An antibody Fv against an RNA-binding S4 domain-containing protein

The starting design is an antibody Fv that sits on its target, an RNA-binding S4 domain-containing protein, mainly through the VH loops, with VL CDR-L1 and CDR-L2 alongside. All structures and effects here are computed predictions, and none was measured.

Target: MRIDKWLWAARFFKTRSLASDAVEKGRVRIDGANVKPSKDVRVGDIVEIDIERIVWQVEVLGLCDVRGPAPVAQTLYAETEEGRTKRLAEAERRKTYREPAAGMPGRPTKRDRRIIDKFSGSE

Starting design: VH: QVQLVQSGAEVKKPGASVKVSCKASGYTFTDRTMHWVRQAPGQGLEWMGRISSSPNDIKYAPRLQDRVTMTRDTSTSTVYMELSSLRSEDTAVYYCARIKDNGFAYWGQGTTVTVSS VL: DVVMTQSPLSLPVTLGQPASISCKSSQSELDSIFPEFINWFQQRPGQSPRRLIYESSKLDSGVPDRFSGSGSGTDFTLKISRVEAEDVGVYYCMQNLQGPVTFGQGTRLEIK

The two are predicted to dock like this:
Amino acid sequence: MRIDKWLWAARFFKTRSLASDAVEKGRVRIDGANVKPSKDVRVGDIVEIDIERIVWQVEVLGLCDVRGPAPVAQTLYAETEEGRTKRLAEAERRKTYREPAAGMPGRPTKRDRRIIDKFSGSE
Amino acid sequence: QVQLVQSGAEVKKPGASVKVSCKASGYTFTDRTMHWVRQAPGQGLEWMGRISSSPNDIKYAPRLQDRVTMTRDTSTSTVYMELSSLRSEDTAVYYCARIKDNGFAYWGQGTTVTVSS
Amino acid sequence: DVVMTQSPLSLPVTLGQPASISCKSSQSELDSIFPEFINWFQQRPGQSPRRLIYESSKLDSGVPDRFSGSGSGTDFTLKISRVEAEDVGVYYCMQNLQGPVTFGQGTRLEIK
């Protein structure tokens, strides 16, 4: 199954064109290597996805050729603990370098909020 | 080279529990999903479930879901499968296995669990 | 659950002759990606299963080219072009597109 279609079905990108573009720009790696949008992804692959300078590292758990609702899409992958740790550490480092009064830090996703809450020790 | 090394053989009485370990090595991202498959003597293969790196991403075979628990320790690249309320029909070889290229590319050596009265 | 049905369940074969094992899925609704999730395994006596074929037709690393896989839709076949003594064991097909993962019943290959 093409990586660009999988990224769309898993809801990392809103459209296949956005997914394909991200892959062509070198923002997606499979098992540590940059790939073409037509590269096949398989269950068991590690995919790294750079979304607005936040890198997600996920294991592929399933393939699906349709874009379902978010709960179904989330069954297609699992974030690795190494990837989660690195992503949260980078997010914390960026808070240190942010200008005060920006008024809008990057809004965390639902997954980001759960992970940030876990590392902060409470809700 | 990927290796999946399991804990040793176990002998248990009915009603007890058993906990089998599987340590992964020789592969980048060793916190990947692990599956468990068992094989009763002279029988075929039965999938028991899987545990992935996310704490919310565990799936059990429906026949076993009330008795099986899977846990992981990413710091040691080790997963555990615990089966409770053991019965004689739980006598089997228990395998851990890892998916690559859409199927079980790597298997542990197996752990024999014998349940006898 | 998807039932994978193998035939034959017992396969006595003369050394050097071909062997063929059928695996049929109970899934009646065809998914175009289903063949990508068909695997074949060999289990020699006293050993763990070993993958021979992935994605219905692709040979796994280190597997002799006398093994081949084919099929589409719900019907899949494992072939051995010339059976050798080391091929004795039980052969399983497997699907893992639809949960739970399911295996065929196994085909016991013996030298007669």
């Amino acid at each position: 199954m093409r990586i660009d279609k999988w990224l769309w079905a898993a809801r990392f990108f809103k459209t296949r064109s956005l997914a394909s573009d991200a892959v062509e720009k070198g923002r997606v790696r499979i098992d540590g290597a940059n790939v073409k949008p037509s590269k096949d992804v398989r269950v068991g692959d590690i995919v790294e996805i750079d979304i607005e300078r936040i890198v997600w590292q996920v294991e592929v758990l399933g393939l699906c050729d349709v874009r379902g609702p978010a709960p179904v899409a989330q069954t297609l992958y699992a974030e690795t603990e190494e990837g989660r740790t690195k992503r949260l550490a980078e997010a914390e480092r960026r808070k240190t370098y942010r200008e005060p009064a920006a008024g809008m830090p990057g809004r965390p996703t639902k997954r980001d909020r759960r992970i940030i809450d876990k590392f902060s020790g409470s809700e | 080279q990927v290796q999946l090394v399991q804990s040793g053989a176990e002998v248990k009485k009915p009603g007890a529990s058993v906990k089998v370990s599987c340590k992964a090595s020789g592969y980048t991202f060793t916190d990947r999903t692990m599956h468990w498959v068992r094989q009763a003597p002279g029988q075929g293969l039965e999938w028991m479930g899987r545990i992935s790196s996310s704490p919310n991403d565990i799936k059990y075979a429906p026949r076993l879901q009330d008795r099986v628990t899977m846990t992981r320790d990413t710091s040691t690249s080790t997963v555990y499968m615990e089966l409770s309320s053991l019965r004689s029909e739980d006598t089997a070889v228990y395998y851990c296995a890892r998916i690559k290229d859409n199927g079980f590319a790597y298997w542990g050596q197996g752990t024999t669990v014998t349940v006898s009265s | 659950d998807v039932v994978m049905t193998q035939s034959p369940l017992s396969l006595p074969v003369t050394l050097g002759q071909p062997a063929s094992i059928s695996c049929k899925s109970s899934q009646s609704e065809l998914d175009s990606i289903f063949p990508e999730f068909i695997n074949w395994f060999q289990q020699r006596p006293g050993q763990s299963p070993r993958r021979l074929i992935y994605e219905s037709s692709k040979l796994d690393s280190g597997v002799p080219d006398r093994f081949s896989g084919s099929g589409s839709g719900t019907d899949f076949t494992l072939k051995i072009s010339r059976v050798e003594a080391e091929d004795v064991g039980v052969y399983y097909c497997m699907q893992n597109l639809q949960g739970p993962v399911t295996f065929g019943q196994g085909t016991r290959l013996e030298i007669k």

Numbering is sequential along each chain and follows no antibody scheme. In CDR-H1, VH Asp31 hydrogen-bonds to the backbone of target Glu81 and Glu82, in a helix, while VH Arg32 and VH Thr33 reach target Gly44, Ile46 and Glu59, in strands. CDR-H3 runs along the target loop bearing Arg42 and Val43. VL Glu55 also meets target Arg42, and VL Ile33 and VL Phe37 lie against target Leu63. This design is the first running best.

1. The first mutant combines VH Asp31Arg, VH Asp101Trp and VH Asn102Phe, and by the model it is far less likely to bind. VH Asp101 and VH Asn102 normally make main-chain hydrogen bonds with target Val43 and lie against target Arg42, with which the aspartate also forms a salt bridge. The mutant cannot be placed reliably, so there are no new contacts to read. Large aromatics may not fit where the backbones come so close, but the helix contact at VH 31 changes too, and no single mutation can be blamed.

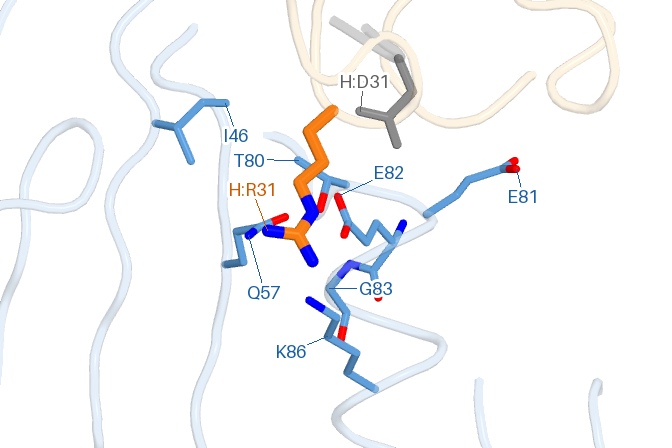
VH Asp31Arg overlaid on the earlier pose, with the old side chain gray, the new one orange, and target residues including Thr80, Glu81 and Glu82 blue. Each close-up shows one of several predicted models, with close polar atoms joined by dashes; the text counts only contacts that most of the models share.

2. VL Glu55Trp gives a large predicted loss. The glutamate rests against target Arg42 and pairs with its charge, whereas with tryptophan the model finds no convincing arrangement of the complex. An indole can stack on an arginine in principle, but here it apparently cannot stand in for the smaller, charged partner.

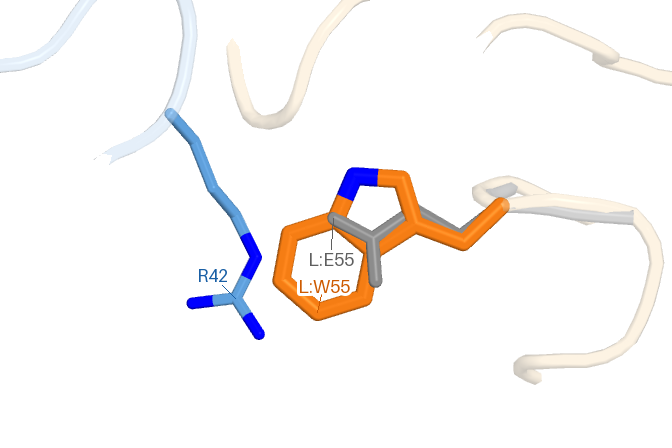
VL Glu55Trp overlaid on the earlier pose, with target Arg42.

3. With VH Asn102Val, predicted binding is sharply reduced. The asparagine holds the backbone of target Val43 through both its main chain and its side-chain amide. Valine has no side-chain hydrogen bond to offer, and its branching next to the backbone may disturb CDR-H3. That is an inference from the old contacts, since the mutant's placement is uncertain.

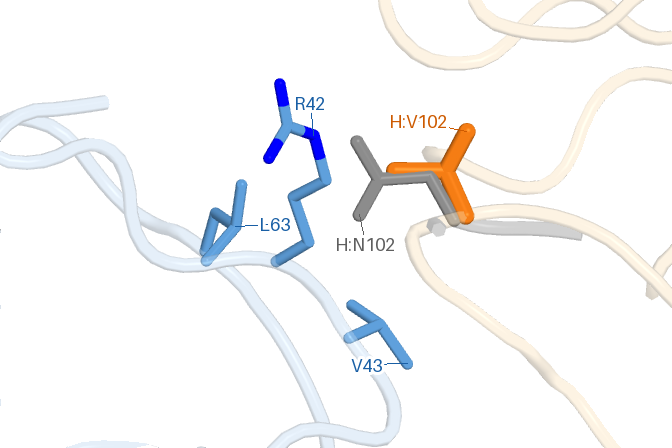
VH Asn102Val overlaid on the earlier pose, with target Arg42, Val43 and Leu63.

4. VH Arg32Tyr is computed to be strongly unfavorable. The arginine forms a salt bridge with target Asp31, hydrogen-bonds to the backbone of target Gly44 and lies along target Ile46. The tyrosine mutant has no dependable docking. A rigid, neutral ring probably cannot reproduce a flexible stalk tipped with hydrogen-bond donors.

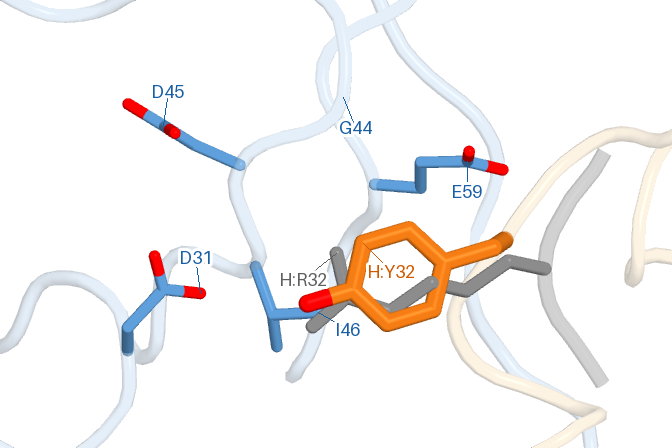
VH Arg32Tyr overlaid on the earlier pose, with target Asp31, Gly44 and Ile46.

5. VH Pro55Ile leaves predicted binding essentially unchanged and is not kept. The proline, in CDR-H2, only grazes target Arg84, and isoleucine makes no lasting contact. Elsewhere, VH Asp31 loses its hydrogen bond to target Glu82, and the salt bridges from VH Arg32 to target Asp31 and from VH Asp101 to target Arg42 disappear. These interactions therefore look dispensable, which suggests that VH Arg32 matters for its other contacts.

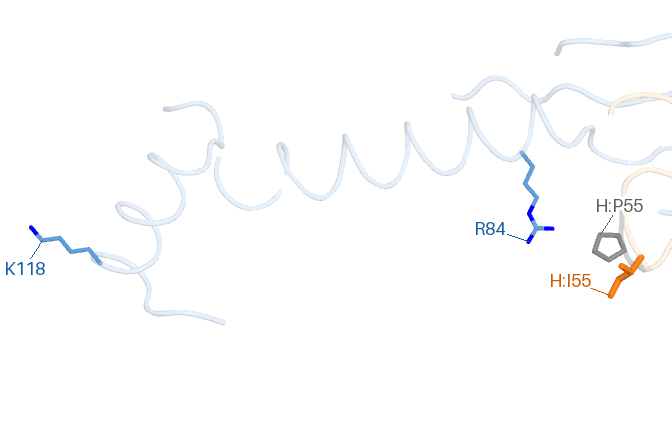
VH Pro55Ile, with target Arg84 and Lys118.

6. VH Ser53Trp makes a much poorer predicted binder. The serine hydrogen-bonds to the backbone of target Glu79, whereas tryptophan merely brushes target Glu79 and Glu81. The Fv shifts, and VH Asp31 loses its hold on the backbone of target Glu81 and Glu82. The likely cause is a lack of room for so large a ring beside the helix.

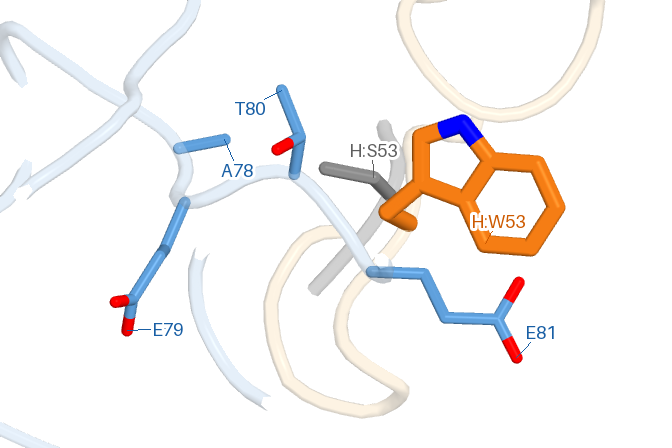
VH Ser53Trp, with target Ala78, Glu79, Thr80 and Glu81.

7. VH Asp31Arg, now on its own, gives a predicted gain and becomes the running best. The aspartate touched target Thr80 and bonded to the helix backbone, but it put a negative charge beside glutamates. Arginine forms a salt bridge with target Glu82 and leans on that residue and target Ile46, though it also comes near the positive target Lys86. Its neighbor VH Thr30 gains main-chain hydrogen bonds with target Glu81 and Glu82. Together these seem to outweigh the lost links from VH Arg32 to target Asp31 and from VH Ser53 to target Glu79. The loss in the first mutant now points toward its CDR-H3 mutations.

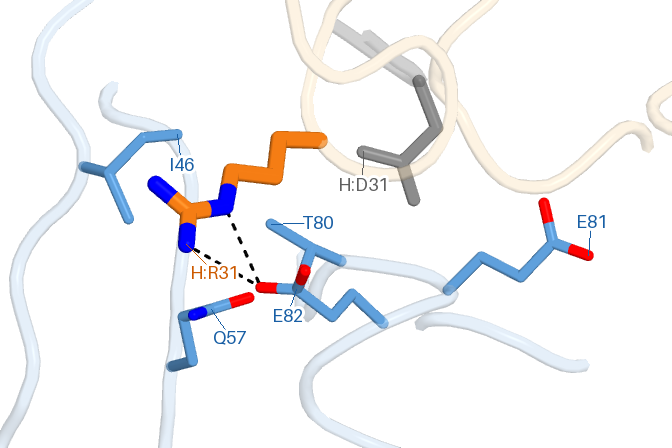
VH Asp31Arg, with target Ile46, Gln57, Thr80, Glu81 and Glu82.

8. VL Ile33Leu is computed to be neutral, so the running best stays. Isoleucine sits against target Leu63 and Cys64, and leucine keeps those contacts while also reaching target Met1. The patch seems to accept either aliphatic shape, and the added contact brings no evident advantage.

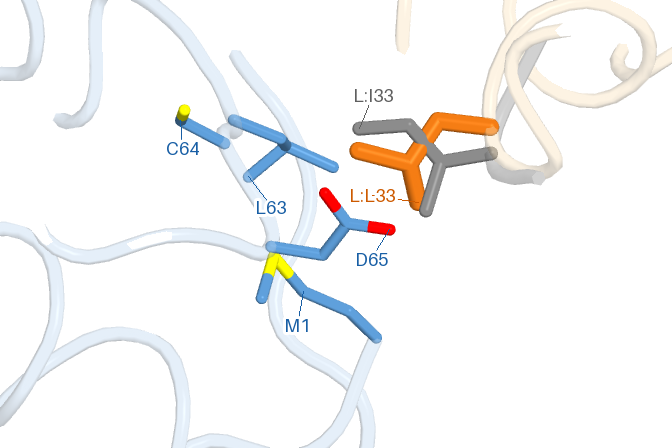
VL Ile33Leu, with target Met1, Leu63, Cys64 and Asp65.

9. VH Ser52Thr, VH Asp101Asn and VL Ile33Leu go in together, and predicted binding is improved, so all three are carried forward. VH Ser52 had no consistent contact in the previous running best, whereas threonine, with its extra methyl, meets target Leu61 and Ala78. VH Asn101 keeps the contact with target Arg42 and the main-chain bond to target Val43 while removing a negative charge near target Asp45. VL Leu33 again reaches target Met1, although VL Glu36 loses its hydrogen bond to that residue's backbone. Since the leucine was neutral alone, the gain probably comes from one or both VH mutations, but their shares cannot be separated.

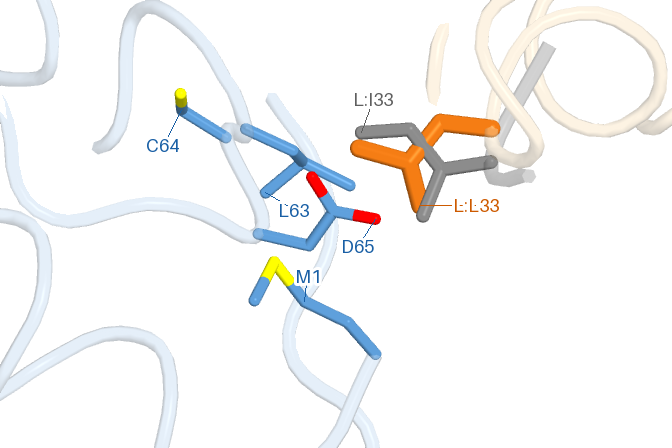
VL Ile33Leu in the triple mutant, with target Met1, Leu63, Cys64 and Asp65.

10. The mutant with VH Arg31His, VH Thr33Ala and VL Leu97Phe is less likely to bind than the running best, by the model. Histidine gives up the salt bridge to target Glu82 and the contact with target Ile46. Alanine keeps the main-chain bond to target Glu59 but lacks the hydroxyl that also bonded to it. At VL 97, a faint contact with target Leu63 fades. VH Thr30 and VH Ser53 also lose hydrogen bonds to the backbone of target Glu82 and Glu81, respectively. A loosened CDR-H1 is the plausible cause, though none of the mutations is tested alone.

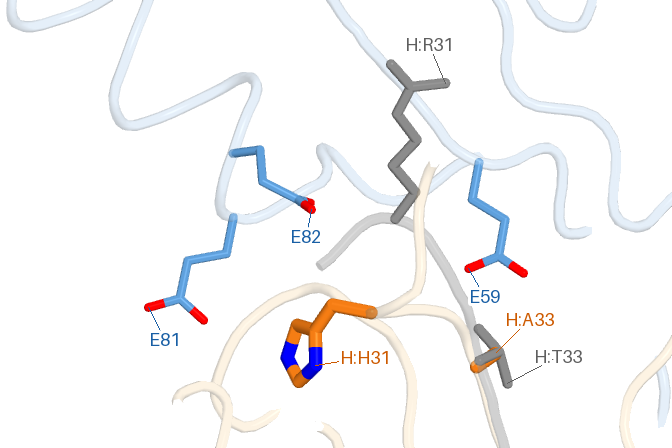
VH Arg31His and VH Thr33Ala, with the earlier binder overlaid on the new pose beside target Glu59, Glu81 and Glu82.

11. VL Glu36Leu brings neither a predicted gain nor a loss and is left behind. Both side chains only skim target Met1 and Leu63, so the position is probably too peripheral for added hydrophobicity to help. VL Leu33 picks up a contact with target Asp65, to no visible effect.

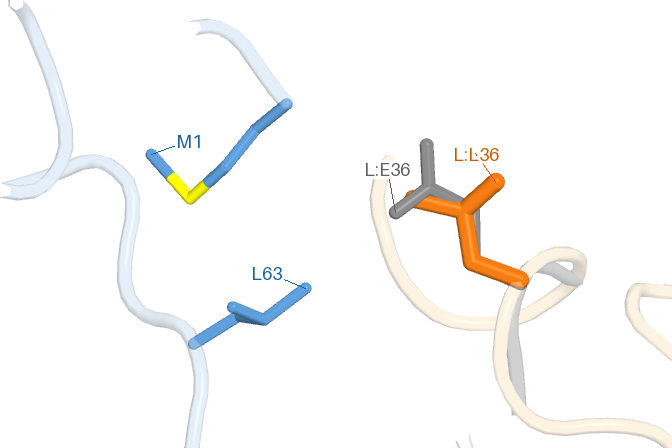
VL Glu36Leu, with target Met1 and Leu63.

12. After VL Leu30Gly, predicted binding is about the same, and the leucine stays. Neither residue engages the target consistently. Glycine can make a loop more flexible, but any such effect on CDR-L1 does not show in the outcome.

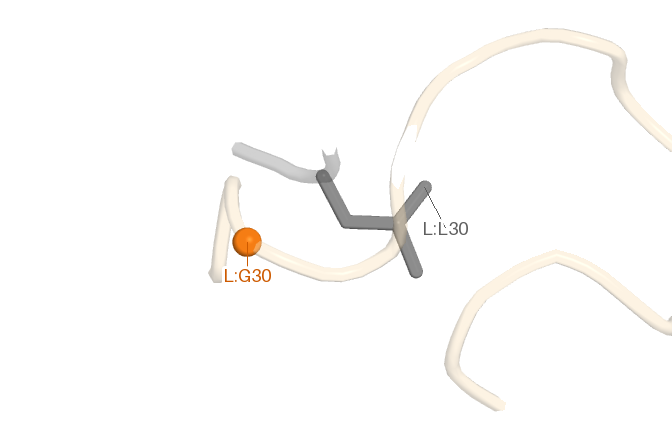
VL Leu30Gly, with no target residue near enough to draw.

13. VL Val101Ile makes an equivalent predicted binder and is not adopted. This CDR-L3 position has no stable contact with the target before or after, so the extra carbon presumably has nothing at the interface to work on.

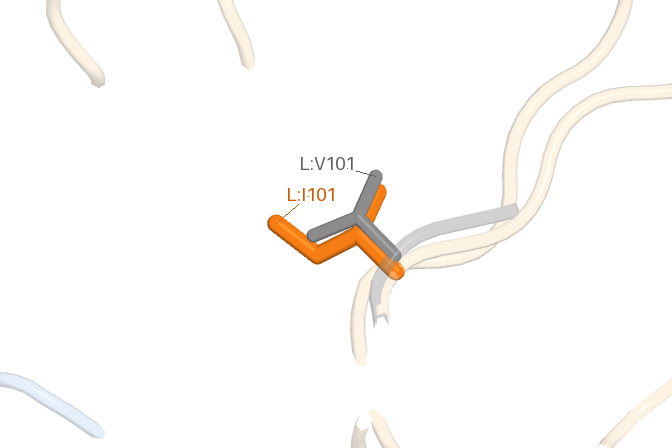
VL Val101Ile, with no target residue within drawing range.

14. By the model, VL Asp31His is about as likely to bind as the running best, which stands. The aspartate lies near the like-charged target Asp65, and histidine removes that pairing without forming a contact of its own. The repulsion is apparently mild, perhaps because solvent screens it.

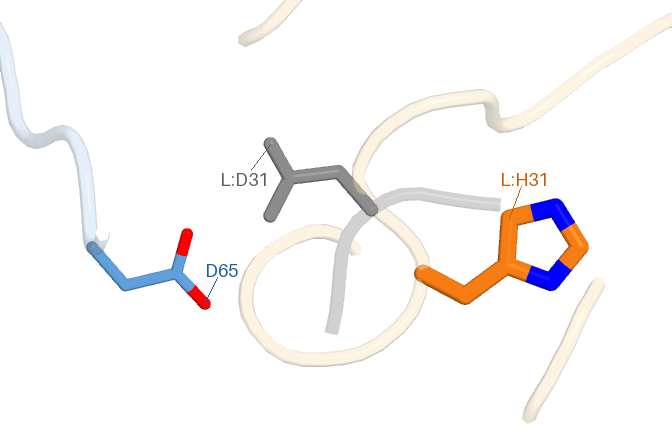
VL Asp31His, with target Asp65.

15. Combining VH Arg32Val, VL Asp31His and VL Glu55Ala produces a large predicted loss. The complex can no longer be modelled with confidence. Valine cannot supply the side-chain hydrogen bond from VH Arg32 to target Gly44, and alanine cannot form the salt bridge from VL Glu55 to target Arg42. The histidine was neutral alone, so suspicion falls on the other mutations, both at positions that were sensitive earlier. Either or both could be responsible.

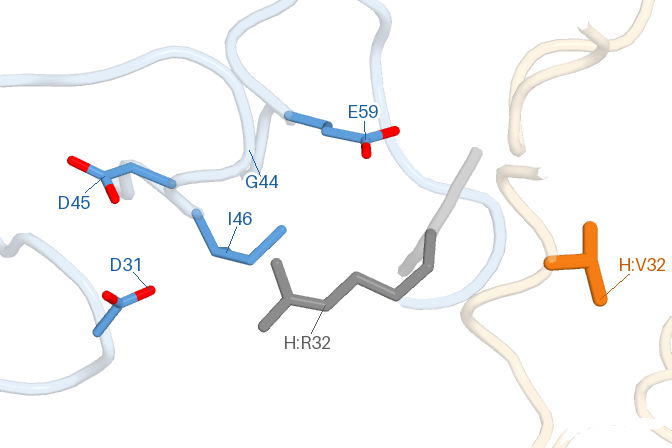
VH Arg32Val overlaid on the earlier pose, with target Asp31, Gly44 and Ile46.

The best design overall is mutant 9, which carries VH Asp31Arg, VH Ser52Thr, VH Asp101Asn and VL Ile33Leu. It is a far better predicted binder than the starting design, and its interface is modelled with confidence.

Final design: VH: QVQLVQSGAEVKKPGASVKVSCKASGYTFTRRTMHWVRQAPGQGLEWMGRITSSPNDIKYAPRLQDRVTMTRDTSTSTVYMELSSLRSEDTAVYYCARIKNNGFAYWGQGTTVTVSS VL: DVVMTQSPLSLPVTLGQPASISCKSSQSELDSLFPEFINWFQQRPGQSPRRLIYESSKLDSGVPDRFSGSGSGTDFTLKISRVEAEDVGVYYCMQNLQGPVTFGQGTRLEIK

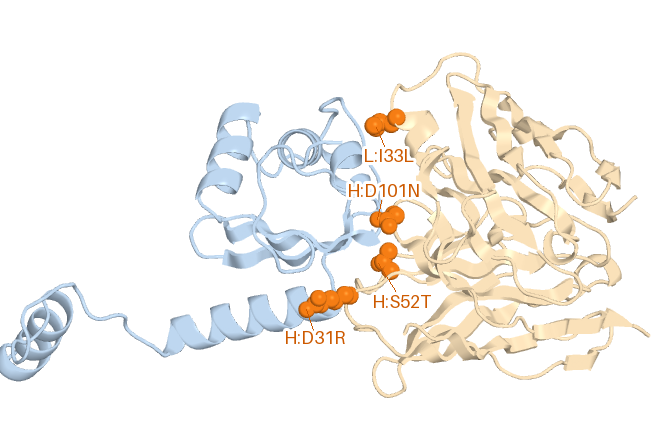
The final complex, with the target pale blue, the binder pale orange and the side chains that differ from the start as orange spheres.

Against this target, the predictions favor a binder that hydrogen-bonds to the target backbone from Val43 to Gly44 and at Glu81 and Glu82, with complementary charges nearby. In CDR-H1, that means arginine at VH 31 for target Glu82, arginine at VH 32 for target Gly44 and Ile46, and probably a hydroxyl at VH 33 for target Glu59, with the main chain of VH Thr30 meeting the helix. Around target Arg42 and Val43, they favor asparagine at VH 102 and glutamate at VL 55. A neutral amide at VH 101 and threonine at VH 52 are favored as part of a combination. VH 53 seems to need a small polar residue, while either isoleucine or leucine at VL 33 serves to cover target Leu63.

The predictions argue against bulky aromatics in place of these close polar contacts, and against trading their hydrogen-bonding side chains for small nonpolar ones. They show little to gain at the rim, where the mutations tried leave predicted binding much as it was.